A phenylalanine on a helix near the C terminus sits at the center of this site, beside the target's N-terminal strand. The target is a STAS domain-containing protein from an unclassified Picosynechococcus, and the binder is a nanobody. All structures and binding outcomes here come from a prediction model, not from measurement.

Target sequence: MDINQQAVILRPNYTLVAPNLDGFWRSLHRAINDELSQEILVDLQQVEFIDSAAAVVLSQGTKLAEAHGKRLGCCGINSQVRMVLELTQMEQFVRIFENEAEFFTQTSQLFAA

Starting nanobody: QVQLVESGGGLVQAGGSLRLSCAASGRTFSLHISGWFRQAPGKEREFVAAIFWSDGSTYYADSVKGRFTISRDNAKNTVYLQMNSLKPEDTAVYYCAANTARPLSETTVRLFFYWGQGTQVTVSS

The two are predicted to dock like this:
């Protein structure tokens, strides 16, 4: 059945760097704490750059979501974003998917019901 | 909100074909992704195929690529699964699934997920 079958997608349309991370974190935290959502997807296809602080925020968001029993993933990353995640060693903590379809169709708990 | 009704299941010989339908009703104006999952006895539910309502993009599980085709009819809010070259391993209950999208802000969207009750497909050898 489809009870508690909701998800939130965040699609930042700005560069994720220290000056704007407070706003991004608040949105992410709100999504994770939303009592109706089971899964959160951060779609980074419009994000050309992140800094190391942003990589940490994504990792912290993933850990927070797991603590709430929720799945959080990222998709749509370019080579710069992937490089920063690798250099900060956050790629092992951030769940990366190619796109929205992969996140929701292959590993989604909402469809696995 | 949204109700999904599958039809078209049944018994078919190996190598045969079958077409499943999933009609959506209710608040269907914001349909985003629809698709099919299946569950065989003793196995977990697995993804079969999906289609995006916006642009018709399709996705398939490796096990059905080249044999199954998902399509849509926007006017009827219906998706179809054409299953060709059926194998006994395709035997399962097939479930239609869909979600709808509601913008929460310029950069945030909430998705709501819905399931049908399933239709049995049995492929005899």

Residues are numbered sequentially along each chain. In the starting design, CDR3 residues Thr107, Val109, Leu111 and Phe113 form backbone hydrogen bonds with target Arg11, Ile9, Ala7 and Gln5, respectively. Leu111 and Phe113 also touch that phenylalanine, target Phe104, while CDR1, CDR2 and the framework meet the surrounding helical surface. Every swap is made in the reference, the best nanobody so far.

Phe112 to Val, in CDR3, is predicted to stabilize the complex. Valine keeps the contact with target Gln6 and adds target Asn4, which binder Phe113 and Tyr114 now also engage. A small, strand-favoring side chain may let this stretch lie closer to the target. The mutant becomes the reference.

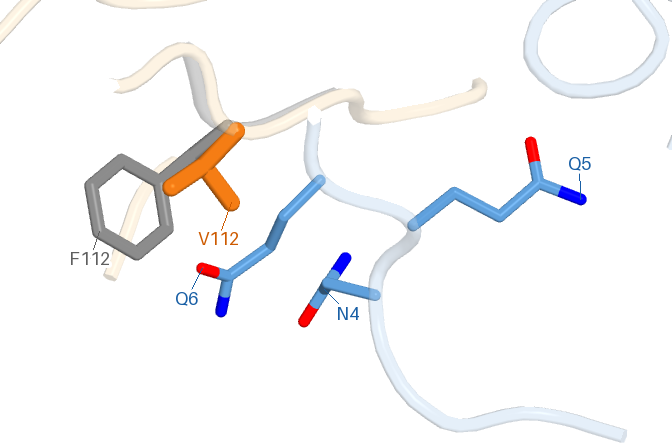
Phe112 to Val, with the old side chain gray, the new one orange, and target Asn4, Gln5 and Gln6 blue. Here and below, any dashes link polar atoms that lie close in one sampled model; the description keeps to bonds found in a majority of the models.

With Phe113 to Met, predicted affinity falls sharply. The ring lies against target Gln5, Gln6, Ala7, Phe104, Leu110 and Phe111, whereas methionine retains only Gln5. A flexible chain seems unable to bridge strand and helix as the ring does, so phenylalanine stays.

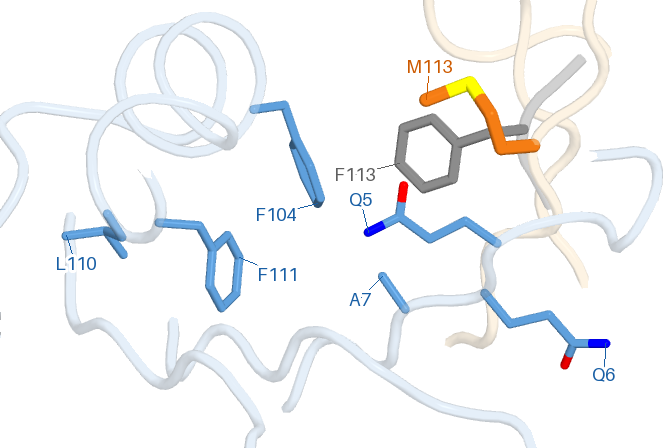
Phe113 to Met, with target Gln5, Ala7, Phe104, Leu110 and Phe111.

Phe113 to Leu is predicted to destabilize the complex greatly. Leucine reaches target Gln5, Leu110 and Phe111 but misses Gln6, Ala7 and Phe104, and the hydrogen bond to target Asn4 disappears. Hydrophobicity alone apparently cannot replace the ring, and the swap is dropped.

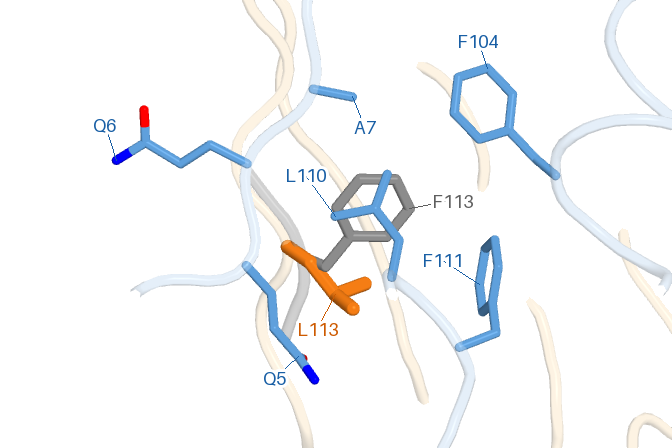
Phe113 to Leu, with target Gln5, Ala7, Phe104, Leu110 and Phe111.

After Thr108 to Val, in CDR3, predicted affinity rises. Both side chains only graze target Val8, Ile9 and Leu10, and binder Phe113 loses its packing against target Gln5, so the contacts do not explain the gain. Valine is carried forward.

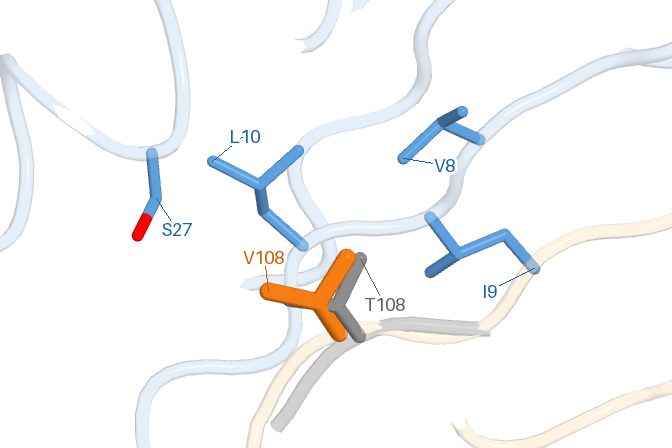
Thr108 to Val, near target Val8, Ile9, Leu10 and Ser27.

Phe113 to Leu, repeated on this reference, is predicted to destabilize the complex. The backbone hydrogen bonds survive, but packing shifts from target Ala7, Phe104 and Leu110 to Gln5 alone. Losing the link to the helix is the likely cost, and the reference stands.

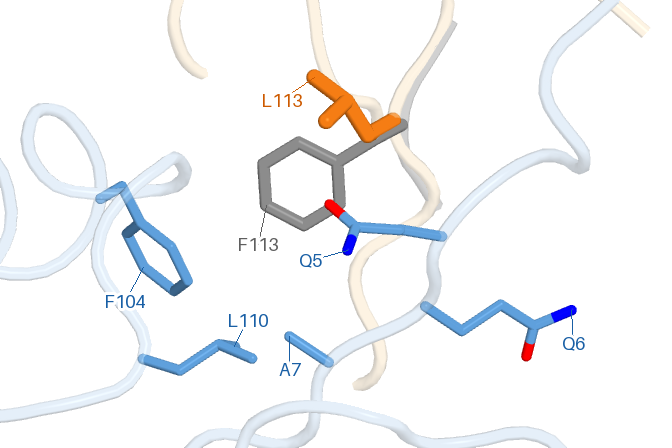
Phe113 to Leu, with target Gln5, Gln6, Ala7, Phe104 and Leu110.

Thr107 to Gly leaves predicted affinity about level. Glycine gives up packing against target Arg11 and Pro12 but preserves the backbone bond to Arg11, suggesting that the main chain matters most here. Threonine is retained.

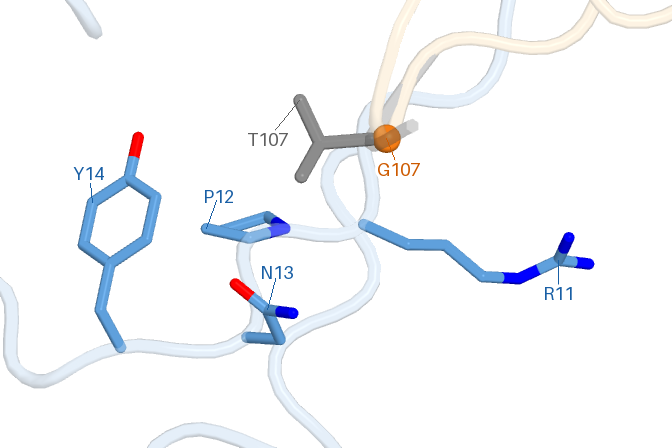
Thr107 to Gly, beside target Arg11, Pro12, Asn13 and Tyr14.

A mutant combining Tyr59 to Lys, Leu111 to Tyr and Tyr114 to His is predicted to destabilize the complex severely. In CDR2, Lys59 meets target Ala101, where tyrosine had only glancing contacts nearby. Tyr111 trades packing on target Phe104 for a hydrogen bond to target Arg11, and His114 lets go of target Asn4. No single swap can be blamed, and none is kept.

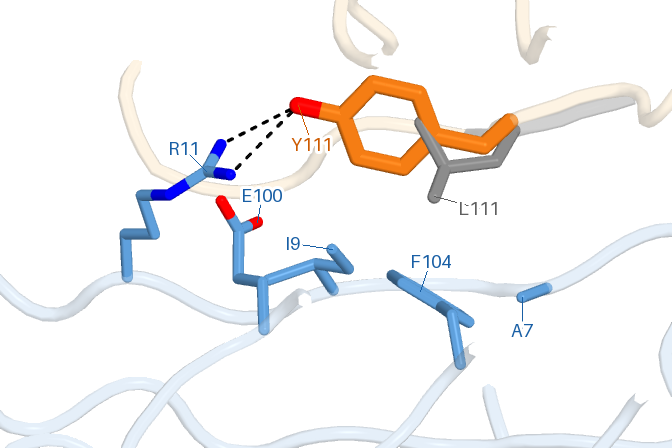
Leu111 to Tyr, with target Ala7, Ile9, Arg11, Glu100 and Phe104.

When Phe29 to Ser, Val109 to Tyr and Arg110 to Ala come together, predicted affinity rises. Position 29, in CDR1, has no lasting target contact either way. Tyr109 keeps the backbone bond to target Ile9 and adds packing against target Arg11, a common partner for aromatic rings. Ala110 gives up a salt bridge to target Asp34 and a hydrogen bond to target Gln6. Meanwhile, target Phe104 gains binder Ile33 and Phe37 as partners and loses Leu111. The new packing may outweigh the lost polar bonds, though no swap is isolated. All three enter the reference.

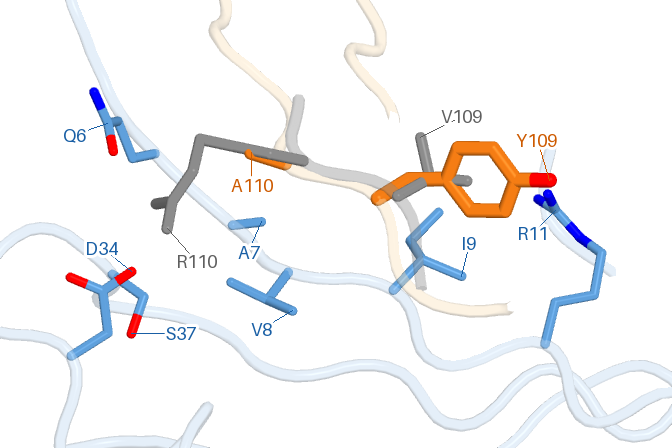
Val109 to Tyr and Arg110 to Ala, with target Gln6, Ile9, Arg11 and Asp34.

Phe52 to Trp, in CDR2, makes predicted affinity fall steeply. Phenylalanine covers target Glu100 and Ala101, while tryptophan touches only Ala101, and binder Ile33 and Phe37 come away from target Phe104. The larger ring may shift the nanobody along the helix. The swap is discarded.

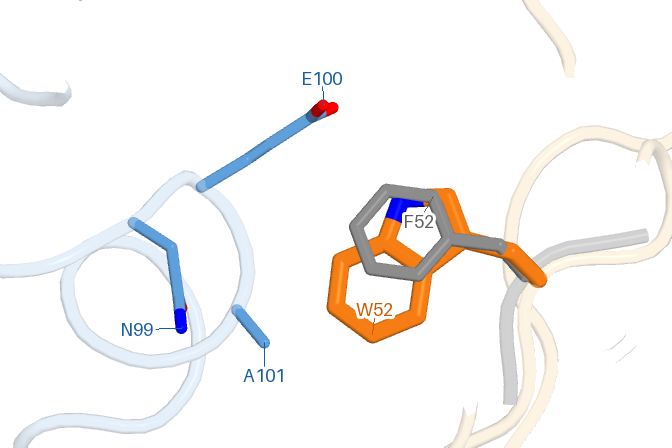
Phe52 to Trp, beside target Asn99, Glu100 and Ala101.

Together, Gly35 to Glu, Ala97 to Leu and Glu106 to Asp are predicted to destabilize the complex greatly. Gly35 in CDR1 and Ala97 in CDR3 skim target Phe104, and Glu106 skims target Asn13. None of the replacements makes a firm contact, and binder Phe37, Ala50 and Asn99 all lose target Phe104. Added bulk may crowd the space around that ring. The reference is unchanged.

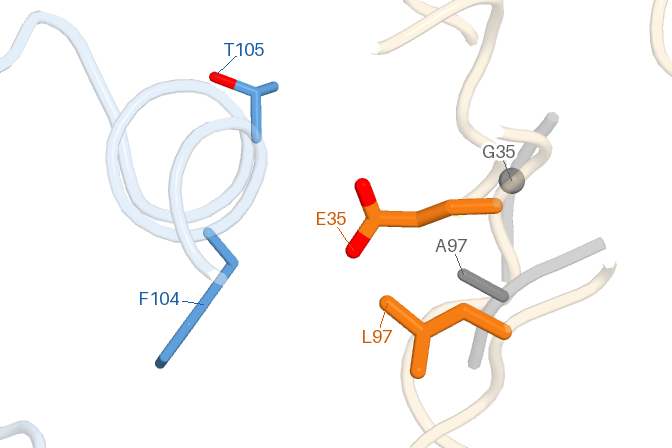
Gly35 to Glu and Ala97 to Leu, near target Phe104 and Thr105.

Tyr114 to His, on its own, has little effect on predicted affinity. Neither residue holds a target contact in this background. That hints that the earlier mutant containing it suffered from its other swaps, although Tyr114 then touched target Asn4. Tyrosine stays.

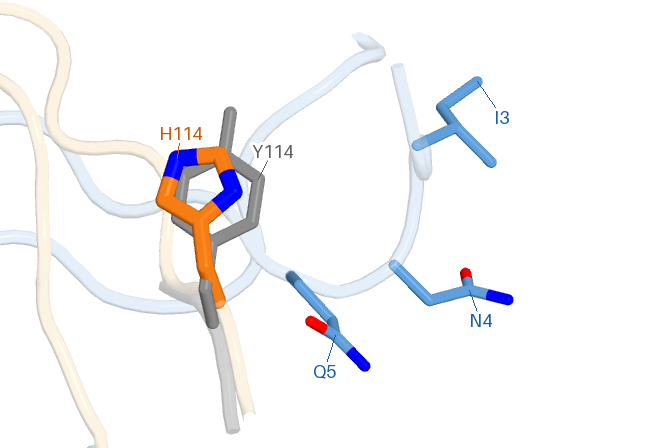
Tyr114 to His, near target Ile3, Asn4 and Gln5.

With His32 to Tyr, in CDR1, predicted affinity falls a long way. Tyrosine preserves the hydrogen bond and packing with target Glu100 and adds a bond to target Arg11. However, binder Ile33 loses target Glu100 and Phe104, and binder Phe37 also loses Phe104. The extra bond probably cannot repay that packing, so histidine remains.

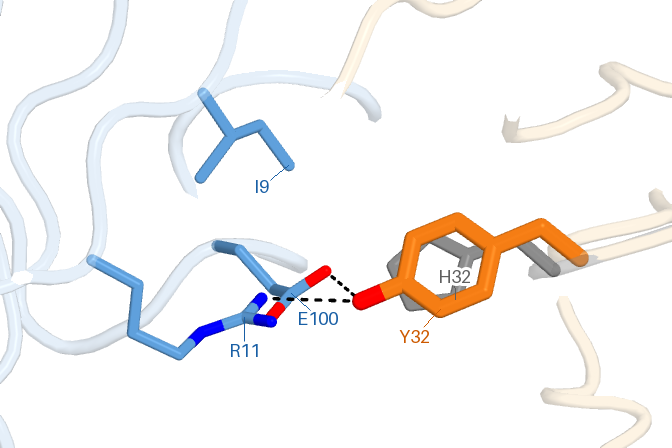
His32 to Tyr, with target Ile9, Arg11 and Glu100.

Combining Ile33 to Val, Thr107 to Ile and Tyr109 to Asn leaves predicted affinity essentially unchanged. Val33 holds target Phe104 but loses Glu100, and Asn109 keeps its backbone bond but no longer lies against target Arg11. Ile107 adds target Tyr14, and binder His32 gains a hydrogen bond to Arg11. Gains and losses may cancel, and the mutant is not adopted.

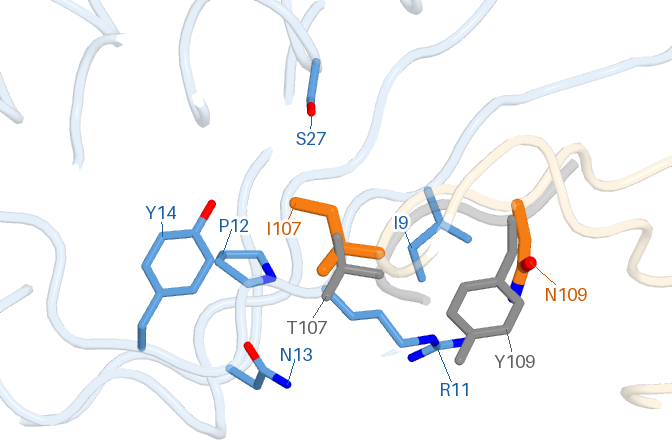
Thr107 to Ile and Tyr109 to Asn, with target Ile9, Arg11, Pro12 and Tyr14.

Ser34 to Val, Phe52 to Tyr and Tyr59 to Pro are jointly predicted to destabilize the complex severely. Val34 loses a faint contact with target Phe104, Tyr52 merely brushes target Glu100 and Ala101, and Pro59 leaves Ala101 altogether. Binder Ile33 and Phe37 also part from Phe104. The hold on the helix appears to loosen broadly, and all three swaps are dropped.

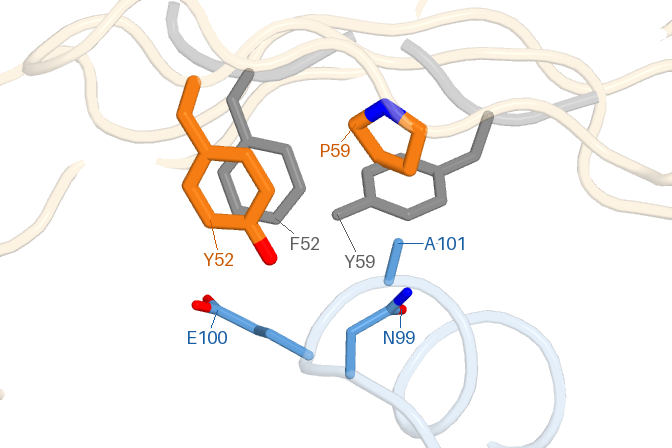
Phe52 to Tyr and Tyr59 to Pro, beside target Asn99, Glu100 and Ala101.

Leu111 to Met brings a large fall in predicted affinity. Methionine retains target Ala7 and Ile9 and even adds target Phe104 and a backbone bond to target Gln6. Yet binder Phe113 loses target Thr107 and Ser108, and binder Phe37 loses target Gln109. The longer chain may nudge the helix away from those partners. Leucine is kept.

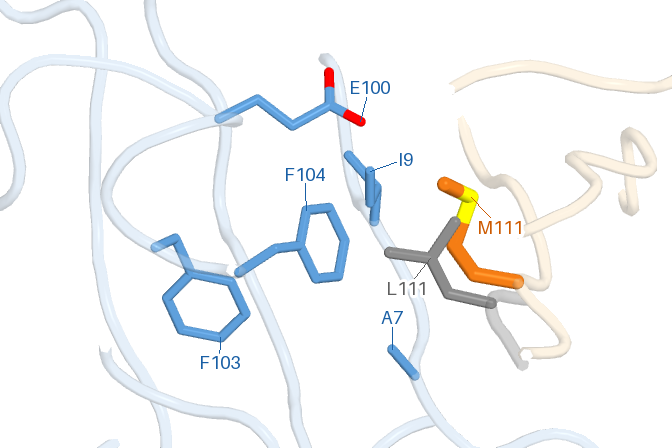
Leu111 to Met, with target Ala7, Ile9, Phe103 and Phe104.

For Ile33 to Leu, Leu111 to Tyr and Tyr114 to Arg in combination, predicted affinity falls sharply. Tyr111 exchanges packing on target Ala7 for Phe104 and hydrogen bonds to target Arg11, while Arg114 bonds to target Asn4. Leu33 loses target Glu100, and binder Phe37 loses target Phe104, Thr105 and Ser108. Bulk at position 111 is a plausible but unisolated cause. The reference stands.

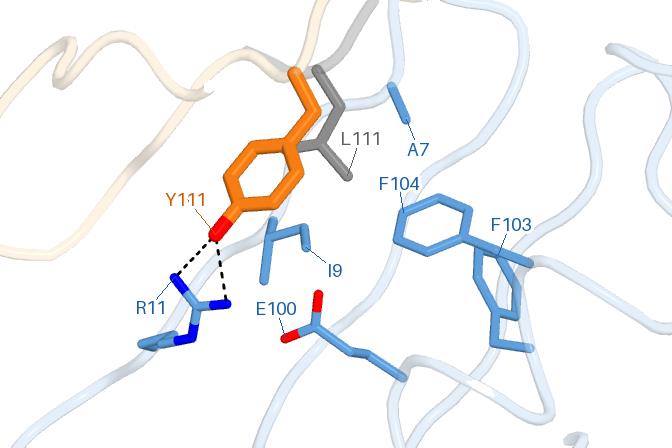
Leu111 to Tyr, with target Ala7, Ile9, Arg11, Phe103 and Phe104.

The best design overall carries Phe29 to Ser, Thr108 to Val, Val109 to Tyr, Arg110 to Ala and Phe112 to Val. Its predicted affinity is far above that of the start, and its interface is modelled with confidence.

Final nanobody: QVQLVESGGGLVQAGGSLRLSCAASGRTSSLHISGWFRQAPGKEREFVAAIFWSDGSTYYADSVKGRFTISRDNAKNTVYLQMNSLKPEDTAVYYCAANTARPLSETVYALVFYWGQGTQVTVSS

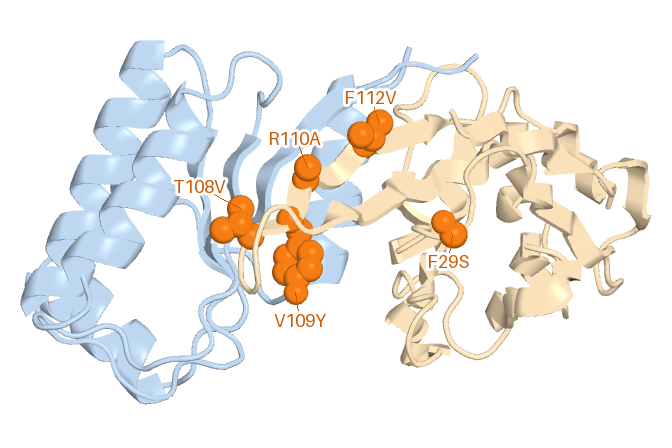
The final complex, with the target pale blue, the binder pale orange and side chains that differ from the start as orange spheres.

The predictions favor a binder that pairs with the target's strand through the backbone at CDR3 positions 107, 109, 111 and 113 while enclosing target Phe104. They prefer phenylalanine at 113 to span strand and helix, leucine at 111, and valine at 108 and 112. Side chains at binder positions 107 and 114 appear more forgiving, and the salt bridge from 110 is not essential. On the helix, they favor binder His32 and Phe52 against target Glu100, with binder Ile33, Phe37, Ala50 and Asn99 around target Phe104, and probably small residues at 35 and 97. They argue against leucine or methionine at 113, methionine at 111, and larger rings at 32 or 52. Above all, they disfavor swaps that pull binder Phe37 off target Phe104, even when a new hydrogen bond comes in exchange.